The surface this nanobody covers on the Bclasvirinae minor tail protein runs along a long helix rich in aromatic residues, then spreads over neighboring loops, short stretches of strand and a second helix.

Target sequence: MTQPTTVQWGVRQEVPIIPEGEMPEQIPAPAPINYEGMTEEQVAEAEAQQAIDYAAWNAVMATWYQDVLALIAEHDEWWQYTVATFPDEATAREQLALTREANRDNAFVRSVDLVTAPVITWTVVE

Starting nanobody: DVQLVESGGGLVQPGGSLRLSCAYSGSNFSFNIVDWYRQAPGKERELVAGIKKEAYSDADSTNYADSVKGRFTISRDSAKNTVYLQMNSLKPEDTAVYYCNASLDIGRYKFAYWGQGTQVTVSS

Computed backbone of the complex, before any changes:
Amino acid sequence: MTQPTTVQWGVRQEVPIIPEGEMPEQIPAPAPINYEGMTEEQVAEAEAQQAIDYAAWNAVMATWYQDVLALIAEHDEWWQYTVATFPDEATAREQLALTREANRDNAFVRSVDLVTAPVITWTVVE
Amino acid sequence: DVQLVESGGGLVQPGGSLRLSCAYSGSNFSFNIVDWYRQAPGKERELVAGIKKEAYSDADSTNYADSVKGRFTISRDSAKNTVYLQMNSLKPEDTAVYYCNASLDIGRYKFAYWGQGTQVTVSS
Repeated sequence: MTQPTTVQWGVRQEVPIIPEGEMPEQIPAPAPINYEGMTEEQVAEAEAQQAIDYAAWNAVMATWYQDVLALIAEHDEWWQYTVATFPDEATAREQLALTREANRDNAFVRSVDLVTAPVITWTVVE
Repeated sequence: DVQLVESGGGLVQPGGSLRLSCAYSGSNFSFNIVDWYRQAPGKERELVAGIKKEAYSDADSTNYADSVKGRFTISRDSAKNTVYLQMNSLKPEDTAVYYCNASLDIGRYKFAYWGQGTQVTVSS
């Protein structure tokens, strides 16, 4: 009987770990409307205003997001690898394709690679 | 700039159907979670449905509020950067402003954006 395959297969992602205190502060999102005591006209005005407030806040968030992207681009030392392992090559290759597609537009995943590593075996010494 | 745009709201009779869309456009940017919330006057904002693109999976994870299970279906068209909420068997209590909330959740950090809202009215 031949020995089973002694490698494990994985999909590796490269992601940033931003040190505590280095993340730029975010402005909180506009709070949900408090409808208590409102007339129908006041409800309509509040809902229209909330749409405007979300649009403005989203613009601030878009700038903040670009600032974070610029920050992590300056710090190659923050980028770390993570690996998910799978029972065989076929499964890993399927997951590689899915992971690449899922992160196609995700700037917080810098690389997605197929990897292998030896399975660790222990030998009895005494 | 990033913009999230909801569409598809309107006035329907009880038992009717609507399909809401949440589409994004703008800068180079990705979401792995899109949630639909709703809020009616006098009520707190509540989560209605969510869809999450999982790493290492060929299928999206979905979840639903108990009040909409079996009636609402959330789905994603990645080629169009759009998430849909198909709402069937609509009831007067589904009347609300519906908001999409799109997030990038990378475990350690979560970034989110809100749509402007779209009104759904189920008249009785």

Numbering is sequential along each chain, rather than by an antibody scheme. All structures and binding effects here are computed predictions that experiments would have to confirm.

## Positions 29 and 108

The first mutant changes phenylalanine 29 to tyrosine in CDR1 and arginine 108 to phenylalanine in CDR3. The old residues rest against target Tyr65 and Ile17, respectively. It scores below the starting design, which stays. No reliable pose emerges, so neither substitution can be singled out.

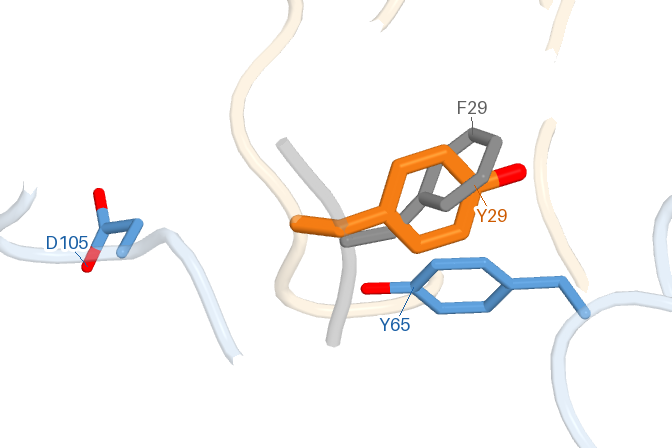
Phenylalanine 29 to tyrosine near target Tyr65 and Asp105, with the old side chain gray, the new one orange and target residues blue. The close-ups each come from a single predicted structure, whose polar contacts are dashed; the text counts only contacts that most of the models share.

## Position 108

Next comes arginine 108 to asparagine, replacing a long, charged side chain beside target Ile17. This scores above the start and becomes the best design so far. Asn108 keeps the Ile17 contact and hydrogen-bonds to the backbone of target Ile18. A short amide probably suits this loop's exposed backbone.

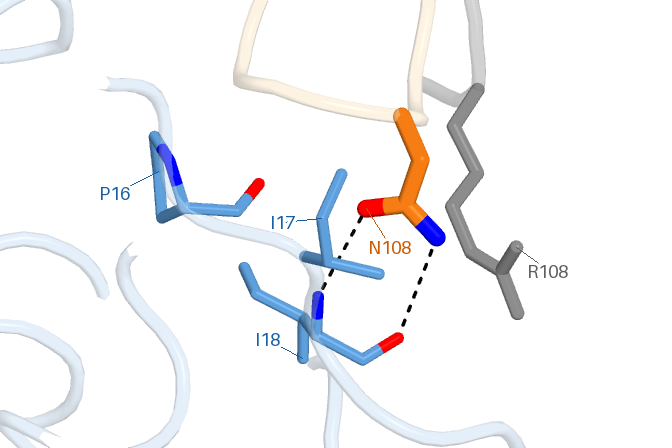
Arginine 108 to asparagine, with target Pro16, Ile17 and Ile18.

## Positions 29, 57, 107 and 109

This mutant combines phenylalanine 29 to arginine, serine 57 to asparagine, glycine 107 to isoleucine and tyrosine 109 to histidine. Phe29 touches target Tyr65 and Asp105, and Tyr109 meets Ile18 and Met23. Ser57 grazes target Leu98, while Gly107 brushes Val15 and Pro16.

It scores far below the best design so far, with no dependable pose. Added polarity at hydrophobic contacts or lost glycine flexibility could be responsible.

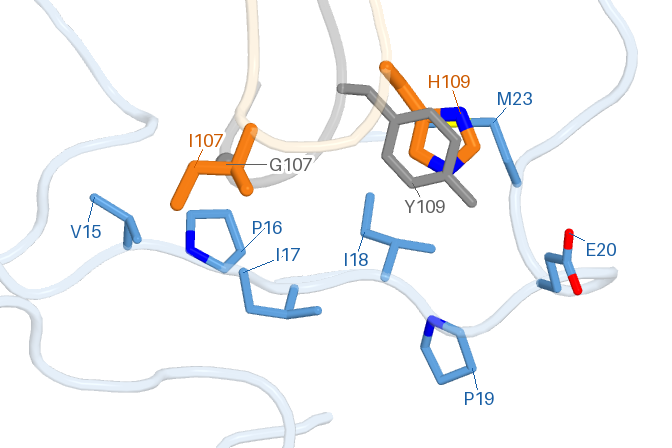
Tyrosine 109 to histidine and glycine 107 to isoleucine, along target Val15 to Glu20 and Met23.

## Position 27

Serine 27 to glycine removes a CDR1 side chain that only skims target Tyr65. The mutant scores level with the best design so far and is not kept. Glycine's contact is equally faint, suggesting this side chain contributes little.

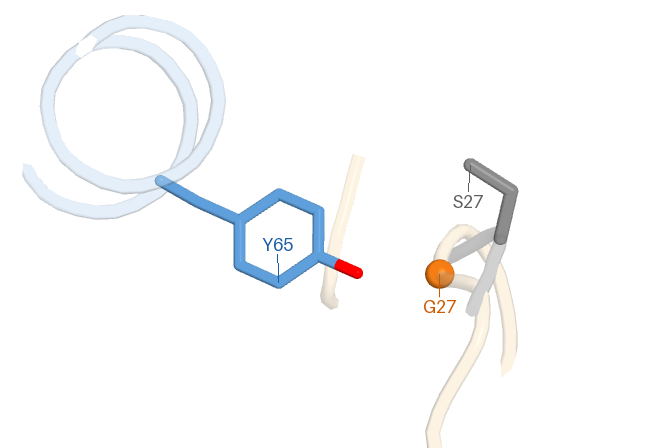
Serine 27 to glycine beside target Tyr65.

## Positions 27 and 29

Here serine 27 to glycine joins phenylalanine 29 to tyrosine. Both old residues neighbor target Tyr65, with Phe29 making the firmer contact. Scoring about the same, the pair is set aside. Tyr29 loses the Tyr65 contact but preserves a backbone hydrogen bond to target Asp105. Binder Leu104 now reaches Tyr65, perhaps compensating.

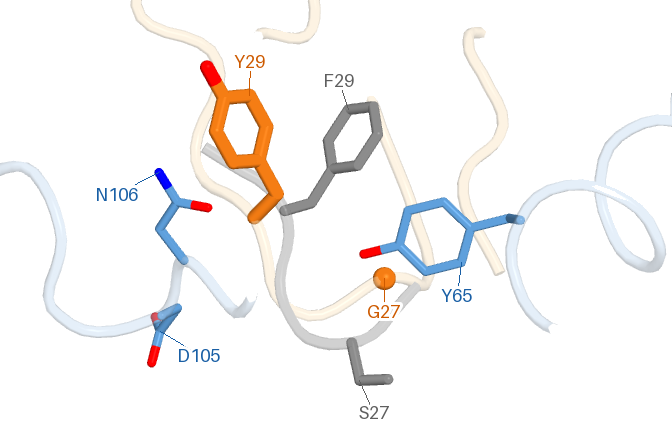
Phenylalanine 29 to tyrosine and serine 27 to glycine, near target Tyr65, Asp105 and Asn106.

## Positions 56 and 109

Tyrosine 56 to serine in CDR2 accompanies tyrosine 109 to asparagine. The first ring lies against target Phe86, the second against Ile18 and Met23. The result scores far below the best design so far. No credible pose is found, plausibly because small polar residues cannot cover these greasy patches.

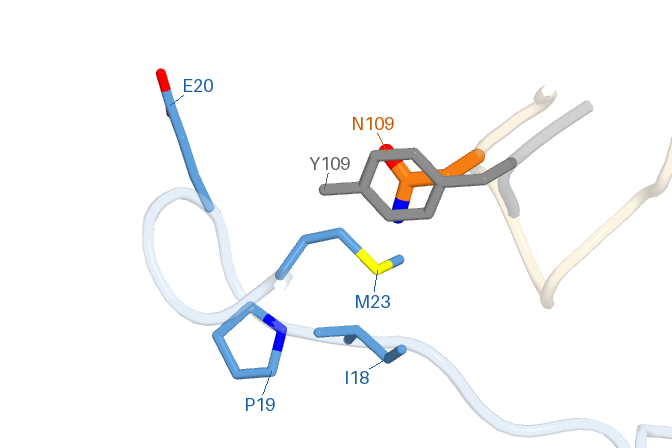
Tyrosine 109 to asparagine, with target Ile18, Pro19, Glu20 and Met23.

## Positions 29, 30, 53 and 105

The substitutions are phenylalanine 29 to tyrosine, serine 30 to isoleucine, lysine 53 to arginine and aspartate 105 to phenylalanine. Phe29 contacts target Tyr65 and Asp105, and Ser30 meets Asn106. The binder's Lys53 and Asp105 only graze target Ala102 and Phe108, respectively.

This mutant ties with the best design so far, which stands. Tyr29 lies against target Tyr65 and Asn106, Ile30 finds no lasting partner, and Arg53 and Phe105 remain peripheral. Gains and losses may cancel.

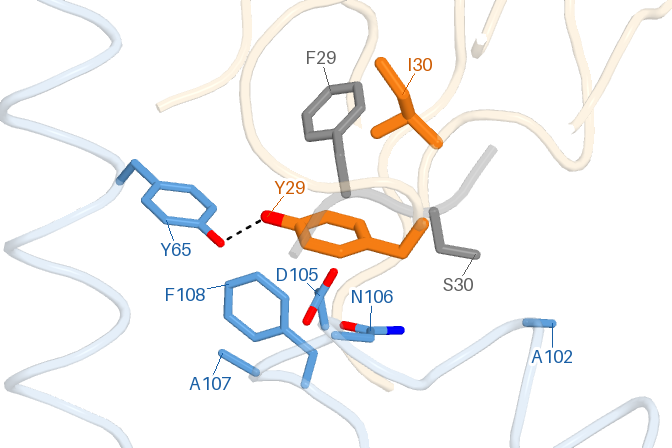
Phenylalanine 29 to tyrosine and serine 30 to isoleucine near target Tyr65, Asp105 and Asn106, with the old binder overlaid on the new pose.

## Positions 29, 58, 107 and 111

Phenylalanine 29 to tryptophan comes with aspartate 58 to glutamate, glycine 107 to serine and phenylalanine 111 to aspartate. Phe29 touches target Tyr65 and Asp105, and Phe111 nestles against Met23, Gln26 and Trp64. Asp58 and Gly107 sit lightly by target Leu98 and Val15–Pro16.

The combination scores far below the best design so far and has no trustworthy pose. Burying a charge against target Trp64 is a likely cost, though it is not tested alone.

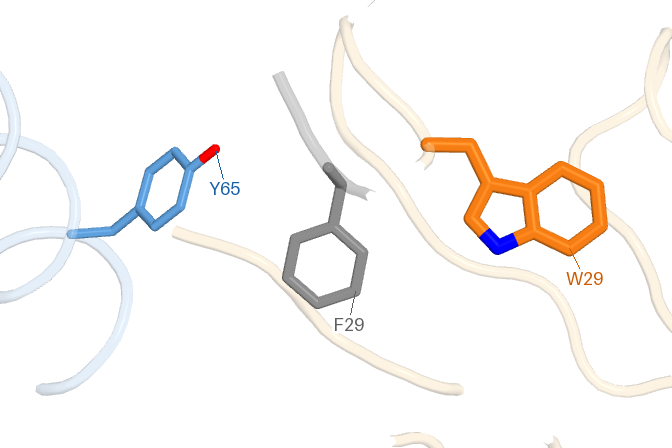
Phenylalanine 29 to tryptophan by target Tyr65, with the mutant overlaid on the earlier pose.

## Positions 55 and 109

Alanine 55 to glutamine is paired with tyrosine 109 to leucine. Ala55 has no consistent partner, while Tyr109 covers target Ile18 and Met23. This mutant scores far above the best design so far and replaces it.

The pose shifts. Gln55 hydrogen-bonds to target Gln13, and Leu109 settles among Pro16, Met23, Val68 and Phe108. Leucine seems to fit this hydrophobic pocket more deeply, although either substitution could contribute.

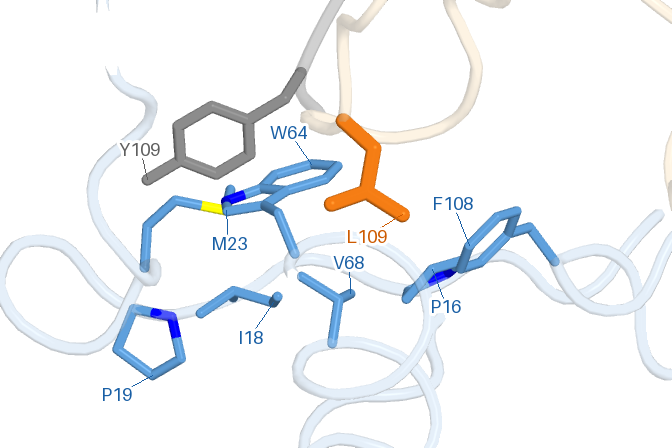
Tyrosine 109 to leucine among target Pro16, Met23, Val68 and Phe108.

## Positions 29, 56, 106 and 111

Four side chains shrink: phenylalanine 29 to valine, tyrosine 56 to leucine, isoleucine 106 to serine and phenylalanine 111 to valine. On the target, Phe29 touches Tyr65, Asp105 and Asn106; Tyr56 covers Val11, Gln13, Ala84 and Phe86; Ile106 meets Val15, Phe108 and Val109; and Phe111 contacts Trp64, Tyr65 and Phe108.

The set scores above the best design so far and is carried forward. Leu56 retains target Ala84 and Phe86, Val111 sits against Met61, Trp64 and Tyr65, and Ser106 hydrogen-bonds to the Phe108 backbone. Val29 hardly makes contact. Less bulk may let the loops seat better, but the credit cannot be divided.

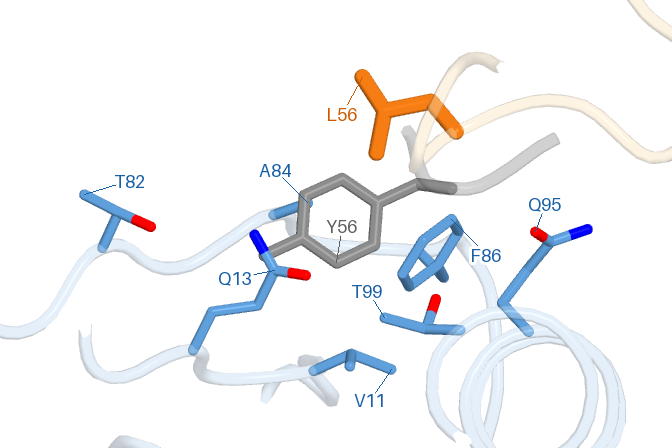
Tyrosine 56 to leucine, with target Val11, Gln13, Ala84 and Phe86.

## Position 109

Leucine 109 to tyrosine restores the original ring where leucine touches target Pro16, Ile18, Met23, Val68, Ile72 and Phe108. It scores below the best design so far. Tyrosine hydrogen-bonds to the target backbone at Pro16 and Ile18 but loses Val68 and Ile72. This isolated change suggests that filling the pocket matters more than those bonds.

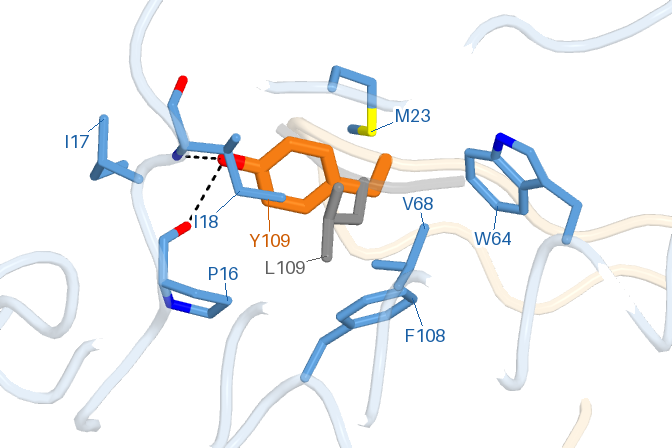
Leucine 109 to tyrosine among target Pro16, Ile18, Met23 and Val68.

## Position 30

Serine 30 to threonine adds a methyl group beside target Asp105 and Asn106. The score is essentially unchanged, so serine stays. Threonine keeps the same partners, and its methyl apparently adds nothing useful.

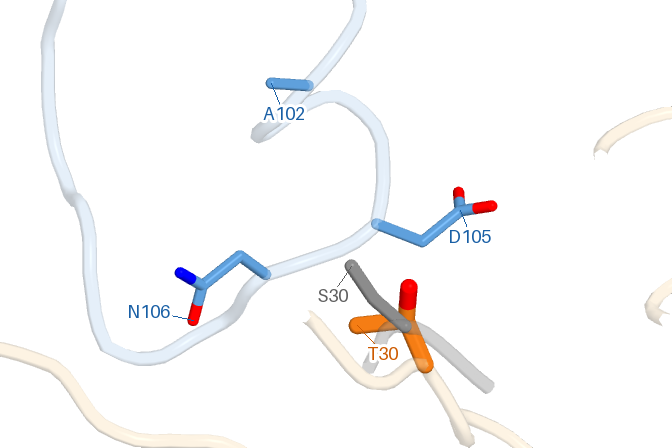
Serine 30 to threonine near target Asp105 and Asn106.

## Positions 104 and 106

In CDR3, leucine 104 to proline accompanies serine 106 to isoleucine. Both old residues touch target Phe108, with Leu104 also meeting Asn106 and Ser106 bonding to the backbone. The mutant scores far below the best design so far.

Pro104 contacts target Tyr65 and Phe108, while Ile106 trades the hydrogen bond for Val15 and Val109. Earlier designs tolerate Ile106, so proline may be distorting the loop, though the effects are not separated.

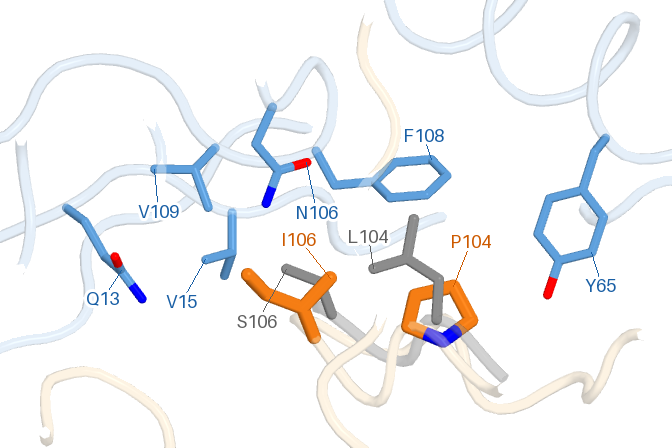
Serine 106 to isoleucine and leucine 104 to proline, around target Val15, Tyr65, Phe108 and Val109.

## Positions 53 and 112

Lysine 53 to arginine comes with alanine 112 to threonine. Lys53 leans on target Ala102, and Ala112 skims Trp57 and Met61. The pair scores on a par with the best design so far and is dropped. Both keep their partners, suggesting tolerant positions.

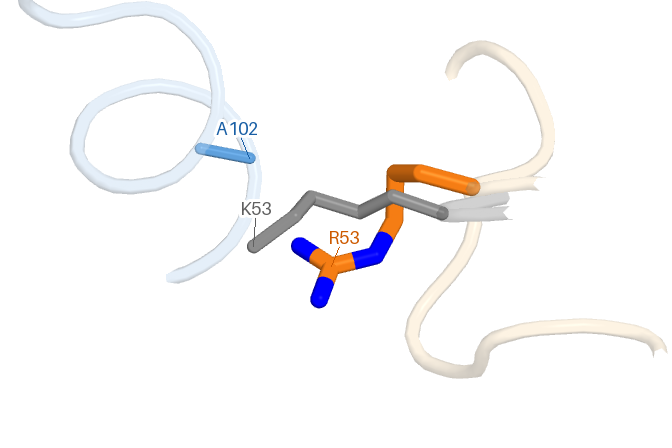
Lysine 53 to arginine beside target Ala102.

## Position 29

Valine 29 to isoleucine lengthens a residue that just brushes target Asp105. It scores neither above nor below the best design so far, so valine remains. Ile29 reaches target Tyr65, a contact that seems to matter little here.

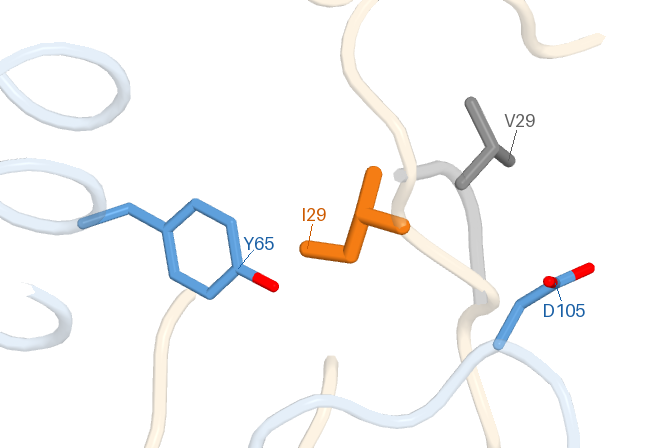
Valine 29 to isoleucine, with target Tyr65 and Asp105.

## Positions 58 and 110

Aspartate 58 to glutamine and lysine 110 to valine each remove a charge. Asp58 touches target Leu98, and the Lys110 backbone hydrogen-bonds to Gln26. The mutant scores much the same and is not adopted. Gln58 extends to target Thr99 and Ala102 without evident benefit. Val110 keeps the bond, which needs no particular side chain.

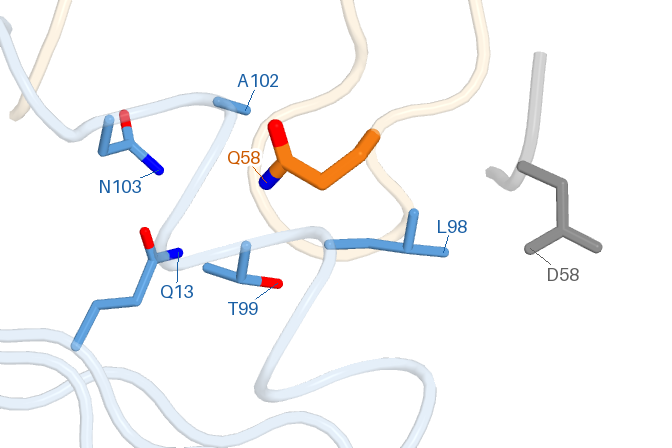
Aspartate 58 to glutamine near target Leu98, Thr99 and Ala102, with the old binder overlaid on the new pose.

## Positions 57, 58, 106 and 109

This mutant carries serine 57 to threonine, aspartate 58 to arginine, serine 106 to tyrosine and leucine 109 to arginine. Ser57 grazes target Gln95, Asp58 meets Leu98, Ser106 bonds to the Phe108 backbone, and Leu109 fills its pocket.

It scores far below the best design so far, without a convincing pose. Arginine in the hydrophobic pocket is a natural suspect, though tyrosine could also crowd target Phe108.

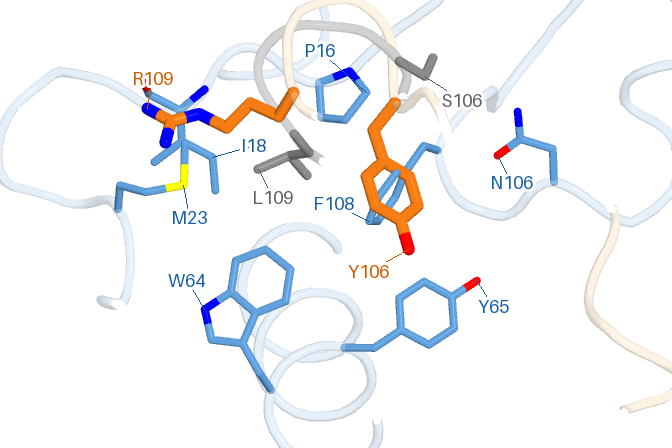
Leucine 109 to arginine and serine 106 to tyrosine near target Met23, Trp64 and Phe108, with the mutant overlaid on the earlier pose.

## What this target wants

The best design overall carries Val29, Gln55, Leu56, Ser106, Asn108, Leu109 and Val111. It scores far above the start, with a confidently predicted interface.

Final nanobody: DVQLVESGGGLVQPGGSLRLSCAYSGSNVSFNIVDWYRQAPGKERELVAGIKKEQLSDADSTNYADSVKGRFTISRDSAKNTVYLQMNSLKPEDTAVYYCNASLDSGNLKVAYWGQGTQVTVSS

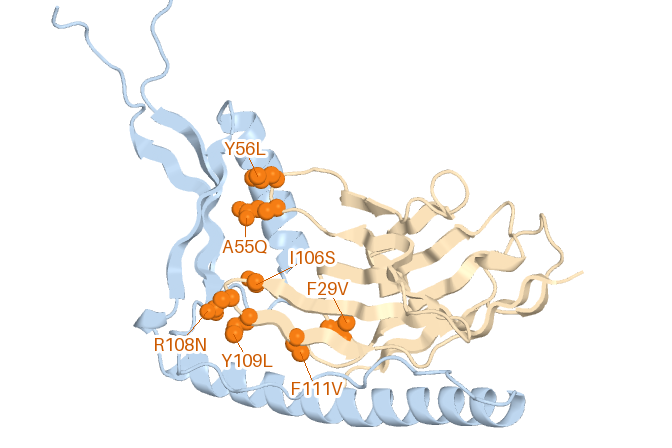
The final complex, with the target pale blue, the binder pale orange and changed side chains as orange spheres.

The predictions most clearly favor two CDR3 features: leucine at 109, filling the pocket lined by target Met23, Val68, Ile72 and Phe108, and a short amide at 108 bonding to the Ile18 backbone. With less certain individual credit, they favor compact hydrophobic residues at binder 56 and 111, against target Phe86 and Trp64, plus Gln55 and Ser106 for hydrogen bonds.

Binder Leu104 covers target Phe108, while Arg45, Tyr99, Tyr113 and Trp114 line the long helix, though those four are never varied. Binder positions 27, 30, 53, 58, 110 and 112 tolerate modest changes, and 29 accepts several hydrophobic sizes. Judging from combined mutants, the things to avoid are charged or strongly polar residues at 109, aspartate at 111, serine at 56 and proline at 104.